User: A phenylalanine on a loop, flanked by an asparagine and a histidine, marks this site on a phosphoesterase from the Asgard group. Here are the target and a 64-residue helical minibinder.

Target: MSQRVLVFGDAHIPARRDSIPEAFYTHIQETTYDLALITGDLVRESDMRSALPPLPRSFIVVGNMDYSSQYNFHEQIQLDEFNILLLHGTQLRPRGNIKQLSEIVQKIGADIAIHGHTHTASIELYKDQLFLNPGTISGATGGWAGKTDASFIELEVSKDRLLVTLFHTDWKVVKESTVRFRKHESRIIRL

Starting binder: SVFEILERMYNLLSKAFAVFGDIASPEDKERFEEFKRLFKEYKKTGSPELADQLFDILRQIKLI

Predicted complex (target, then binder):
């Protein structure tokens, strides 16, 4: 039995974007997900949820203070053999600094860190730990007009096995790329 | 309530600093220490002025 996990963030809806790529919407709508992991920068949750197909049970993290927010600044989640740290990434200097993040991952006994904030998707293996950034699901920029490439990540987790699929588009072409990993003796190994 | 919000924020900051404290700036470490001290006084007095100071500190913390 496997778990299918939707991983996305940096939607910035409605502040910067109002929708996601049609191909992403269709794929997410046609997929049964057990869980969503959301790296933050929604901006308004109700508007973000309206721009997406219905989501399963979700973990959402936030970075800046919203006194009425019910979400934590980070989450640590166990999915089968994998211990996952979920954070927005405002904690990192400079943004996206996986060297800093690797030290935290080791300290807390996680295997995987999922972070955002950079708006650039990545799948990185570093010191036998896995670092995932889903990028921006809507193509939100750093605050200027227009849009950038959009992306999200889909996980399939089964015991000590992990499939990571990155969905990416430059708004002309949609690409899927899948990388396989396993956990062996507390180390994440690319297959 | 204001107290419930600040207590929740104290707990969230405590968790965040327990995990990310090693990479926090000296300024943010100092801000969190002051937050803890003032929150203890706020619990005793309920002072609106202390609540305002606590929210000001929250706005300055960048670790989160």
């Amino acid at each position: 039995m496997s778990q299918r996990v939707l991983v996305f963030g940096d939607a910035h809806i409605p502040a910067r974007r109002d929708s996601i790529p049609e191909a992403f919407y269709t794929h997410i709508q046609e997929t049964t997900y057990d869980l969503a992991l959301i790296t933050g920068d929604l901006v308004r949750e109700s508007d973000m949820r309206s721009a997406l197909p219905p989501l399963p049970r979700s973990f959402i993290v936030v970075g800046n203070m919203d006194y009425s927010s019910q979400y934590n600044f980070h989450e640590q989640i166990q999915l089968d053999e994998f211990n996952i740290l979920l954070l927005h990434g405002t904690q990192l200097r400079p943004r996206g600094n996986i060297k800093q993040l690797s030290e935290i991952v080791q300290k807390i006994g996680a295997d995987i860190a999922i972070h955002g904030h950079t708006h650039t998707a990545s799948i990185e293996l570093y010191k036998d730990q896995l670092f995932l950034n889903p990028g921006t699901i809507s193509g939100a920029t750093g605050g200027w007009a227009g849009k950038t490439d959009a992306s999200f990540i889909e996980l399939e987790v089964s015991k000590d096995r992990l499939l990571v699929t990155l969905f990416h588009t430059d708004w002309k072409v949609v690409k899927e790329s899948t990388v396989r990993f396993r956990k062996h003796e507390s180390r994440i190994i690319r297959l | 309530s204001v107290f419930e919000i600040l207590e929740r924020m104290y707990n969230l900051l405590s968790k965040a600093f327990a995990v990310f404290g090693d990479i926090a700036s000296p300024e943010d470490k100092e801000r969190f220490e002051e937050f803890k001290r003032l929150f203890k006084e706020y619990k005793k007095t309920g002072s609106p002025e202390l609540a305002d100071q606590l929210f000001d500190i929250l706005r300055q913390i960048k670790l989160i």

Where does the binder sit?

Advisor: Its first helix runs past that residue, target Phe73, toward target Ile104 and Lys107. Its third helix meets target Tyr67, and its tail lies by target Thr90 and Gln91. Every structure and binding outcome here is computed, and none is measured in an experiment.

User: One mutant combines L12K, D22S and L63S. Binder Leu12 rests on target Asn72 and Phe73, Asp22 forms a salt bridge with target Lys107, and Leu63 lies against target Gln91. What happens?

Advisor: It is predicted to bind more tightly and becomes the running best. Lys12 still contacts target Phe73 and adds hydrogen bonds to the target backbone at Ser69 and Tyr71, while both serines only graze the target. Lysine probably suits this spot because its hydrocarbon stem can cover a ring while its amine reaches backbone carbonyls, though no change can be credited alone.

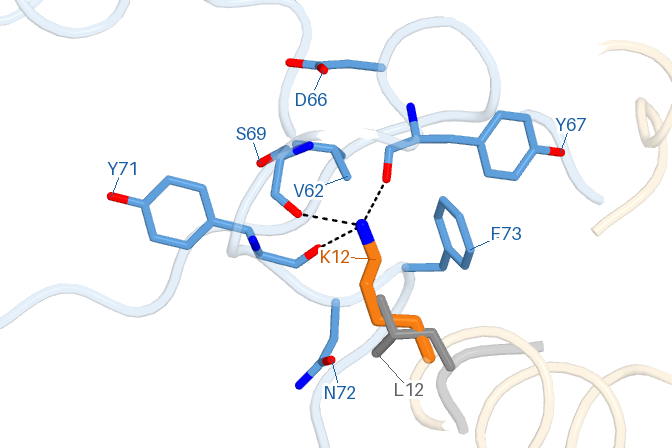
L12K is shown near target Ser69, Tyr71 and Phe73, with the old side chain gray, the new one orange and target residues blue. Here and below, any dashes link polar atoms that lie close in one sampled model; some don't hold up in repeat predictions, and the text doesn't count them.

User: What about K12L, I23Q and L58I? Binder Lys12 has those backbone bonds, Ile23 touches target Gln91, Gln100 and Ile104 and bonds through its backbone to target Arg93, and Leu58 brushes target Tyr67.

Advisor: The predicted loss is large, and the mutant is dropped. The model finds no reliable placement for it. Removing the amine and making a hydrophobic contact polar could both contribute.

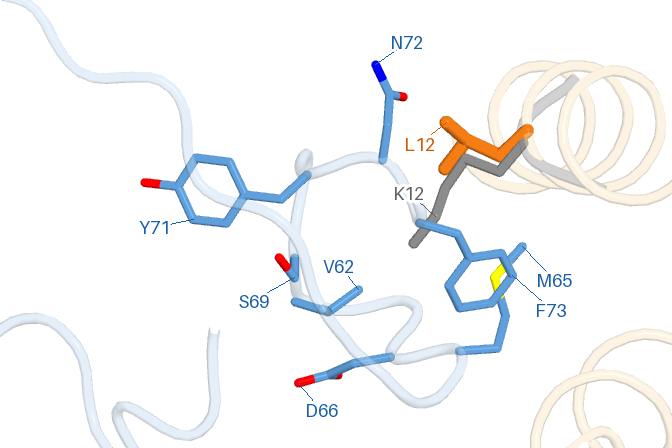
K12L is shown with target Ser69, Tyr71, Asn72 and Phe73.

User: Binder Ser25, in a loop, only skims target Arg93. How does S25P fare?

Advisor: The predicted effect is positive, so Pro25 joins the running best. Its ring settles against target Arg93, although binder Ile23 leaves target Gln91. Proline may stiffen the loop while offering a compact surface to the arginine.

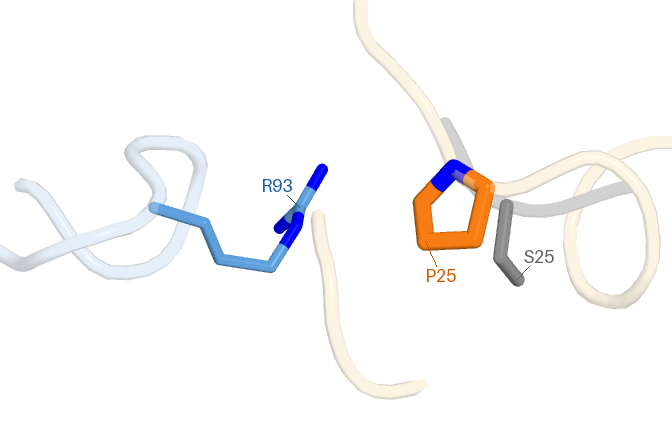
S25P is shown beside target Arg93.

User: And F20I? Binder Phe20 nestles among target His74, Leu85, Leu87, Gln91 and Ile104.

Advisor: This mutant is predicted to bind far more weakly, so Phe20 stays. Ile20 reaches only target Gln91 and Ile104, and binder Val19 loses its backbone bond to target Lys107. The shorter, branched side chain probably cannot fill this largely hydrophobic pocket.

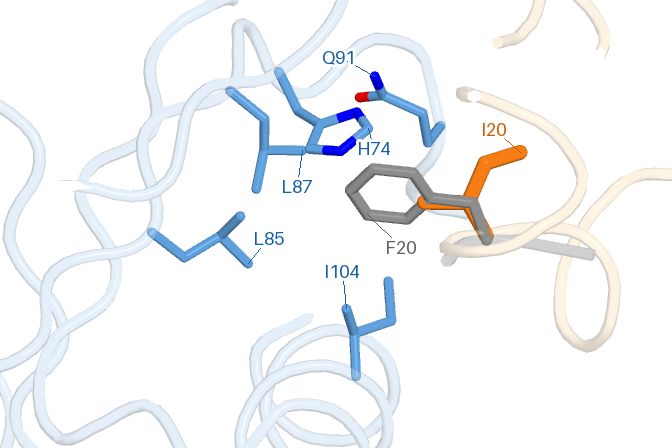
F20I is shown among target His74, Leu85, Leu87, Gln91 and Ile104.

User: Binder Leu58 now leans on target Tyr67 and bonds to it through the backbone. What does L58T do?

Advisor: Predicted binding is about the same, and the running best stands. Thr58 keeps the packing without the hydrogen bond. Binder Lys12 and Arg59 pick up contacts with that tyrosine, perhaps offsetting others lost at target Phe73.

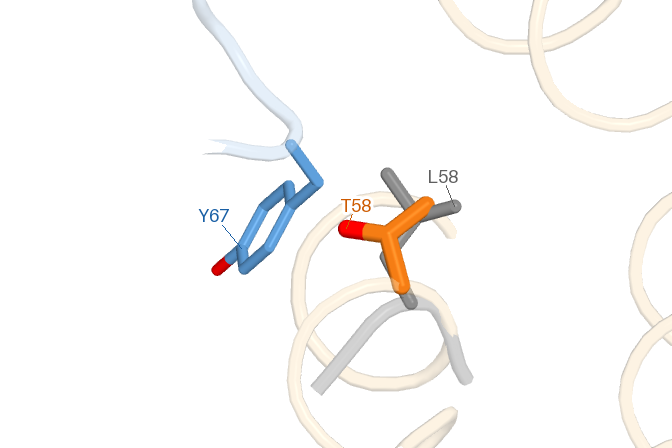
L58T is shown next to target Tyr67.

User: What about L58A, at the same contact with target Tyr67?

Advisor: Again the predicted effect is neutral, and Leu58 remains. Even alanine touches the tyrosine, while binder Lys12 gains bonds to the target backbone at Asp66 and Tyr67. Leucine's bulk seems dispensable here.

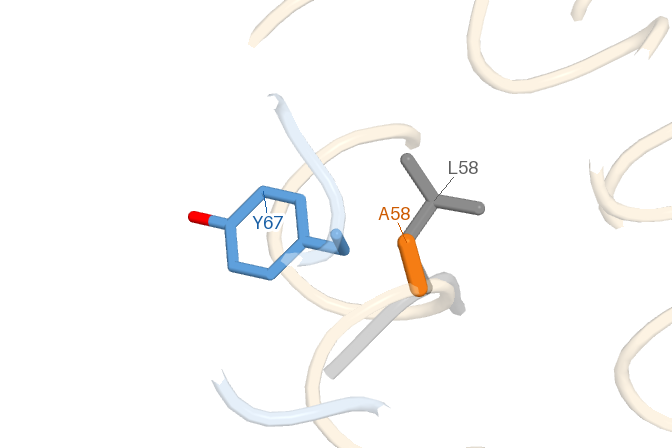
L58A is shown next to target Tyr67.

User: Take P25W, I61W and I64V. Binder Pro25 rests on target Arg93, and Ile61's backbone bonds to target Asn64 and Tyr67. Binder Ile64 touches target Phe73, with a backbone bond to target Gln91.

Advisor: They are predicted to destabilize the complex greatly and are discarded. Trp25 lies on target Met65, Phe73 and Gln91, Trp61 meets target Met65, and Val64 has no lasting contact. The bulky rings may push the binder into a different pose, with Trp25 taking over the tail's site.

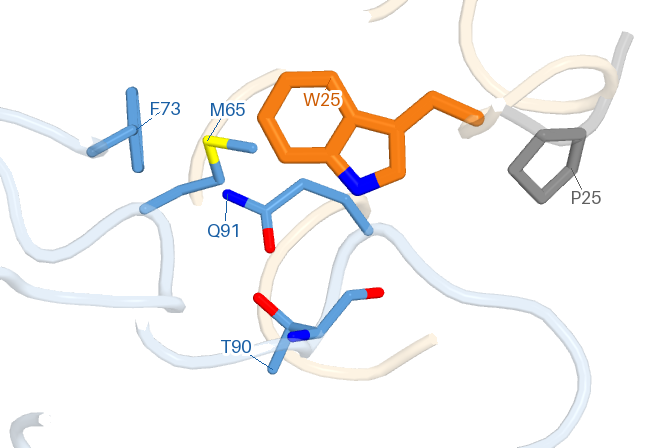
P25W is shown with target Met65, Phe73, Thr90 and Gln91, with the old binder overlaid on the new pose.

User: And I61P alone, where the binder backbone bonds to target Asn64 and Tyr67?

Advisor: That is a predicted loss, so Ile61 is kept. Pro61 makes no stable contact, and the backbone bond to target Gln91 passes from binder Ile64 to Ser63. Replacing the isoleucine probably shifts how the tail lies.

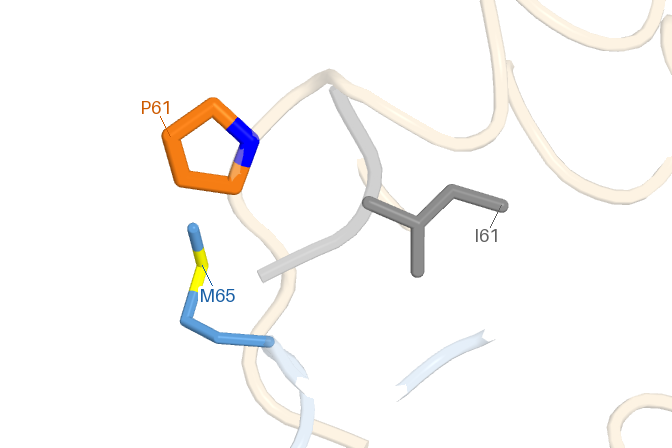
I61P is shown near target Met65, with the old binder overlaid on the new pose.

User: How about F35Y, K62P and S63N? Binder Phe35 has no regular target contact, Lys62's backbone bonds to target Asn64, and Ser63 hydrogen-bonds to target Arg93.

Advisor: Predicted binding hardly moves, so none is carried forward. Tyr35 stays clear of the target, Pro62 preserves the backbone bond, and Asn63 rests on target Thr90. Binder Asp28 gains a salt bridge to target Arg93, possibly making up for the serine's bond.

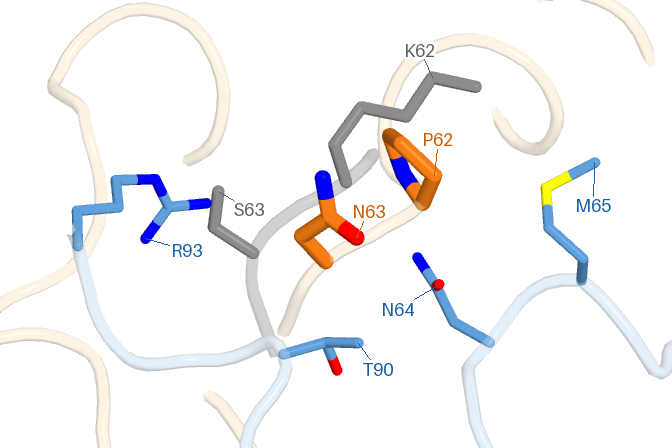
S63N and K62P are shown with target Asn64, Thr90 and Arg93.

User: Consider F20Y, I23K and I64N. Binder Phe20 fills the pocket by target Leu85 and Leu87, Ile23 lies on target Ile104, and Ile64 on target Phe73.

Advisor: The predicted effect is strongly negative, and the running best is unchanged. No trustworthy pose emerges. Each change puts a polar or charged group at a hydrophobic contact, where shedding water is likely costly, but their shares cannot be separated.

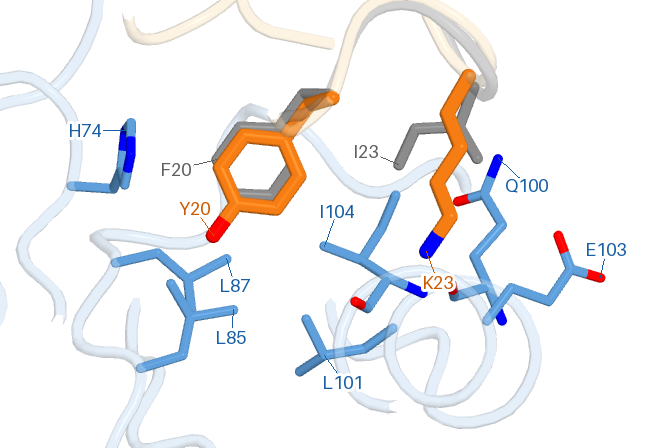
F20Y and I23K are shown near target His74, Leu85, Leu87 and Ile104, with the mutant overlaid on the earlier design's pose.

User: What does I64M do? Binder Ile64 sits against target Phe73, its backbone bonded to target Gln91.

Advisor: It is predicted to stabilize the complex, and Met64 enters the running best. The partners stay the same, so the contacts do not explain the gain. Flexible methionine may simply fit the aromatic ring better.

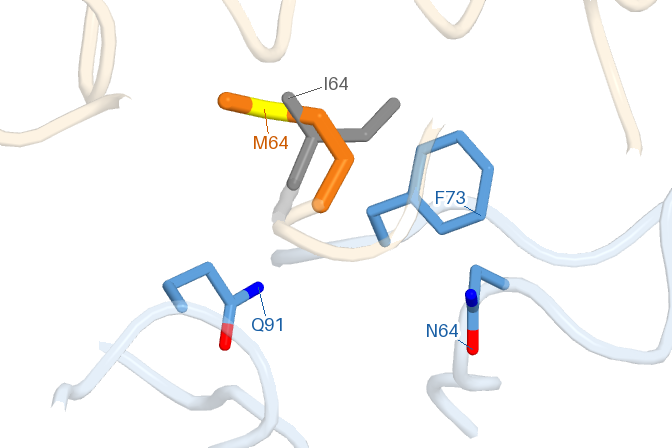
I64M is shown with target Asn64, Phe73 and Gln91.

User: And Q53K, on the third helix, where binder Gln53 has no persistent target contact?

Advisor: There is no appreciable predicted change, and Gln53 stays. The lysine also misses the target, so its charge probably has nothing to act on.

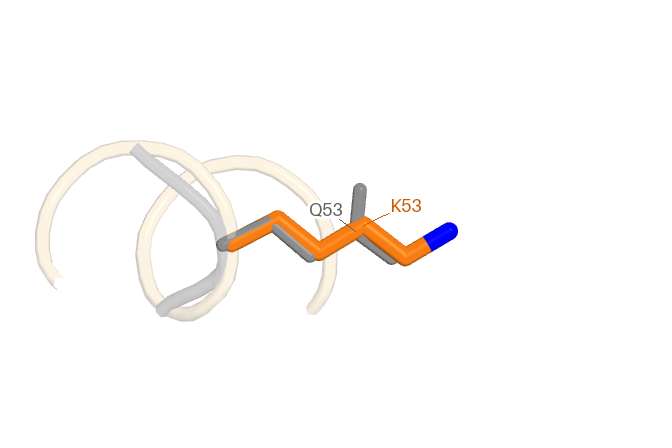
Q53K is shown, with no target residue close enough to draw.

User: Binder Glu33, on the second helix, is also off the interface. What about E33A?

Advisor: The mutant is predicted to bind about as tightly and is not adopted. Alanine finds no partner either, which likely explains the indifference.

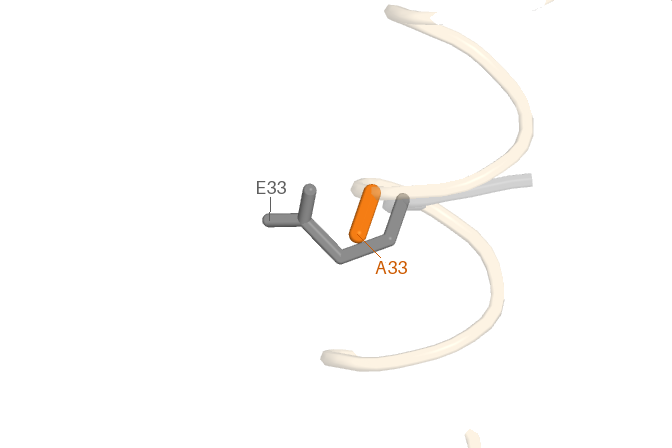
E33A is shown, with no target residue in range.

User: Suppose A16H, I61L and K62L come together. Binder Ala16 touches target Phe73, Ile61 has its backbone bonds to target Asn64 and Tyr67, and Lys62 grazes target Asn64 and Thr90.

Advisor: The mutant is predicted to bind more weakly and is set aside. His16 touches target Phe73 and Gln91, and Leu62 meets target Met65 and Tyr67. But Leu61 loses its bonds, binder Met9 leaves target Tyr67 and Phe73, and binder Phe20 leaves target Leu85. Histidine may crowd the helix, or the tail may shift, as it seems to with other replacements of Ile61.

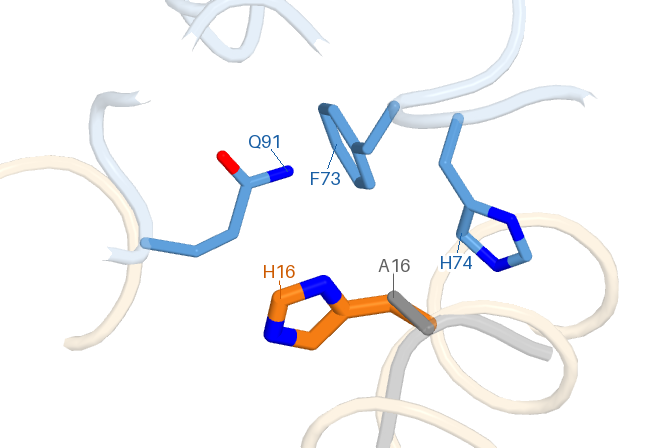
A16H is shown with target Phe73, His74 and Gln91.

User: What of P26E? Binder Pro26 starts the second helix and makes no steady contact with the target.

Advisor: The prediction is essentially level, so Pro26 remains. Glutamate does not engage the target either, suggesting this position contributes little.

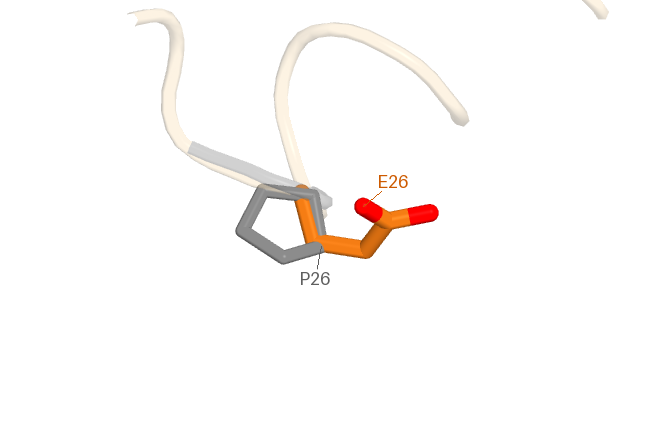
P26E is shown, with no target residue near enough to include.

User: And K15A, P25Y and K62L? Binder Lys15 brushes target Asn72 and His74, Pro25 rests on target Arg93, and Lys62 skims target Asn64 and Thr90.

Advisor: A large predicted loss follows, and the running best holds. Tyr25 packs against target Arg93 and hydrogen-bonds to it, Ala15 barely reaches target His74, and Leu62 has no stable partner. Binder Ile23 loses its backbone bond to target Arg93, and binder Phe20 slips off target Leu85. Losing proline's rigidity may unsettle this stretch, though the other changes could matter too.

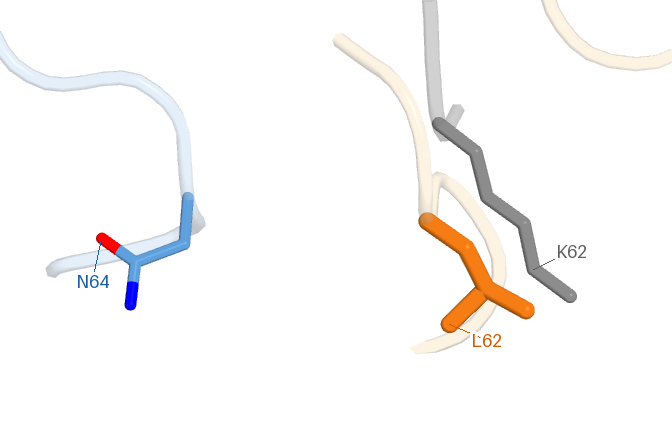
K62L is shown near target Asn64.

User: Which design is best overall?

Advisor: The one carrying L12K, D22S, S25P, L63S and I64M. It is predicted to bind far more tightly than the start, with a confidently modelled interface.

Final binder: SVFEILERMYNKLSKAFAVFGSIAPPEDKERFEEFKRLFKEYKKTGSPELADQLFDILRQIKSM

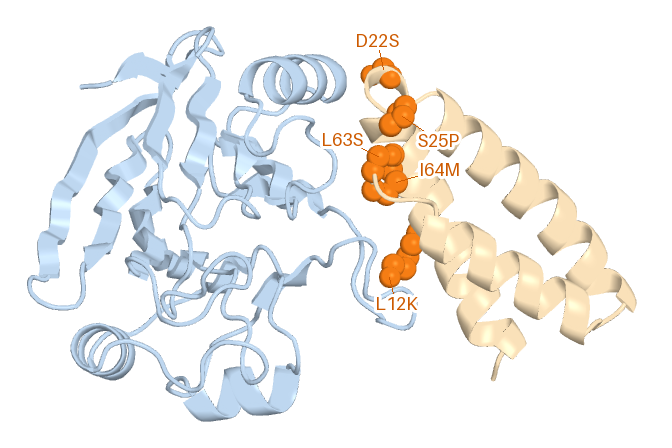
The whole final complex is shown with the target pale blue, the binder pale orange and side chains that differ from the start as orange spheres.

User: So what does this target want from a binder?

Advisor: The predictions favor phenylalanine at binder position 20, filling the pocket lined by target His74, Leu85, Leu87, Gln91 and Ile104, with hydrophobic Ile23 nearby. They favor surrounding target Phe73 with binder Met9, Leu13, a small Ala16 and a flexible Met64. Binder Lys12 appears to suit the neighboring loop backbone, though it is never changed alone. Compact, rigid Pro25 suits target Arg93, and binder Ile61 supports backbone bonds to target Asn64 and Tyr67.

Binder position 58 tolerates smaller side chains, and the changes at 26, 33 and 53 make little predicted difference. The predictions argue against shrinking Phe20 or replacing Ile61 and, on the less certain evidence of combined changes, against large aromatics at 25 and polar groups at 20, 23 and 64.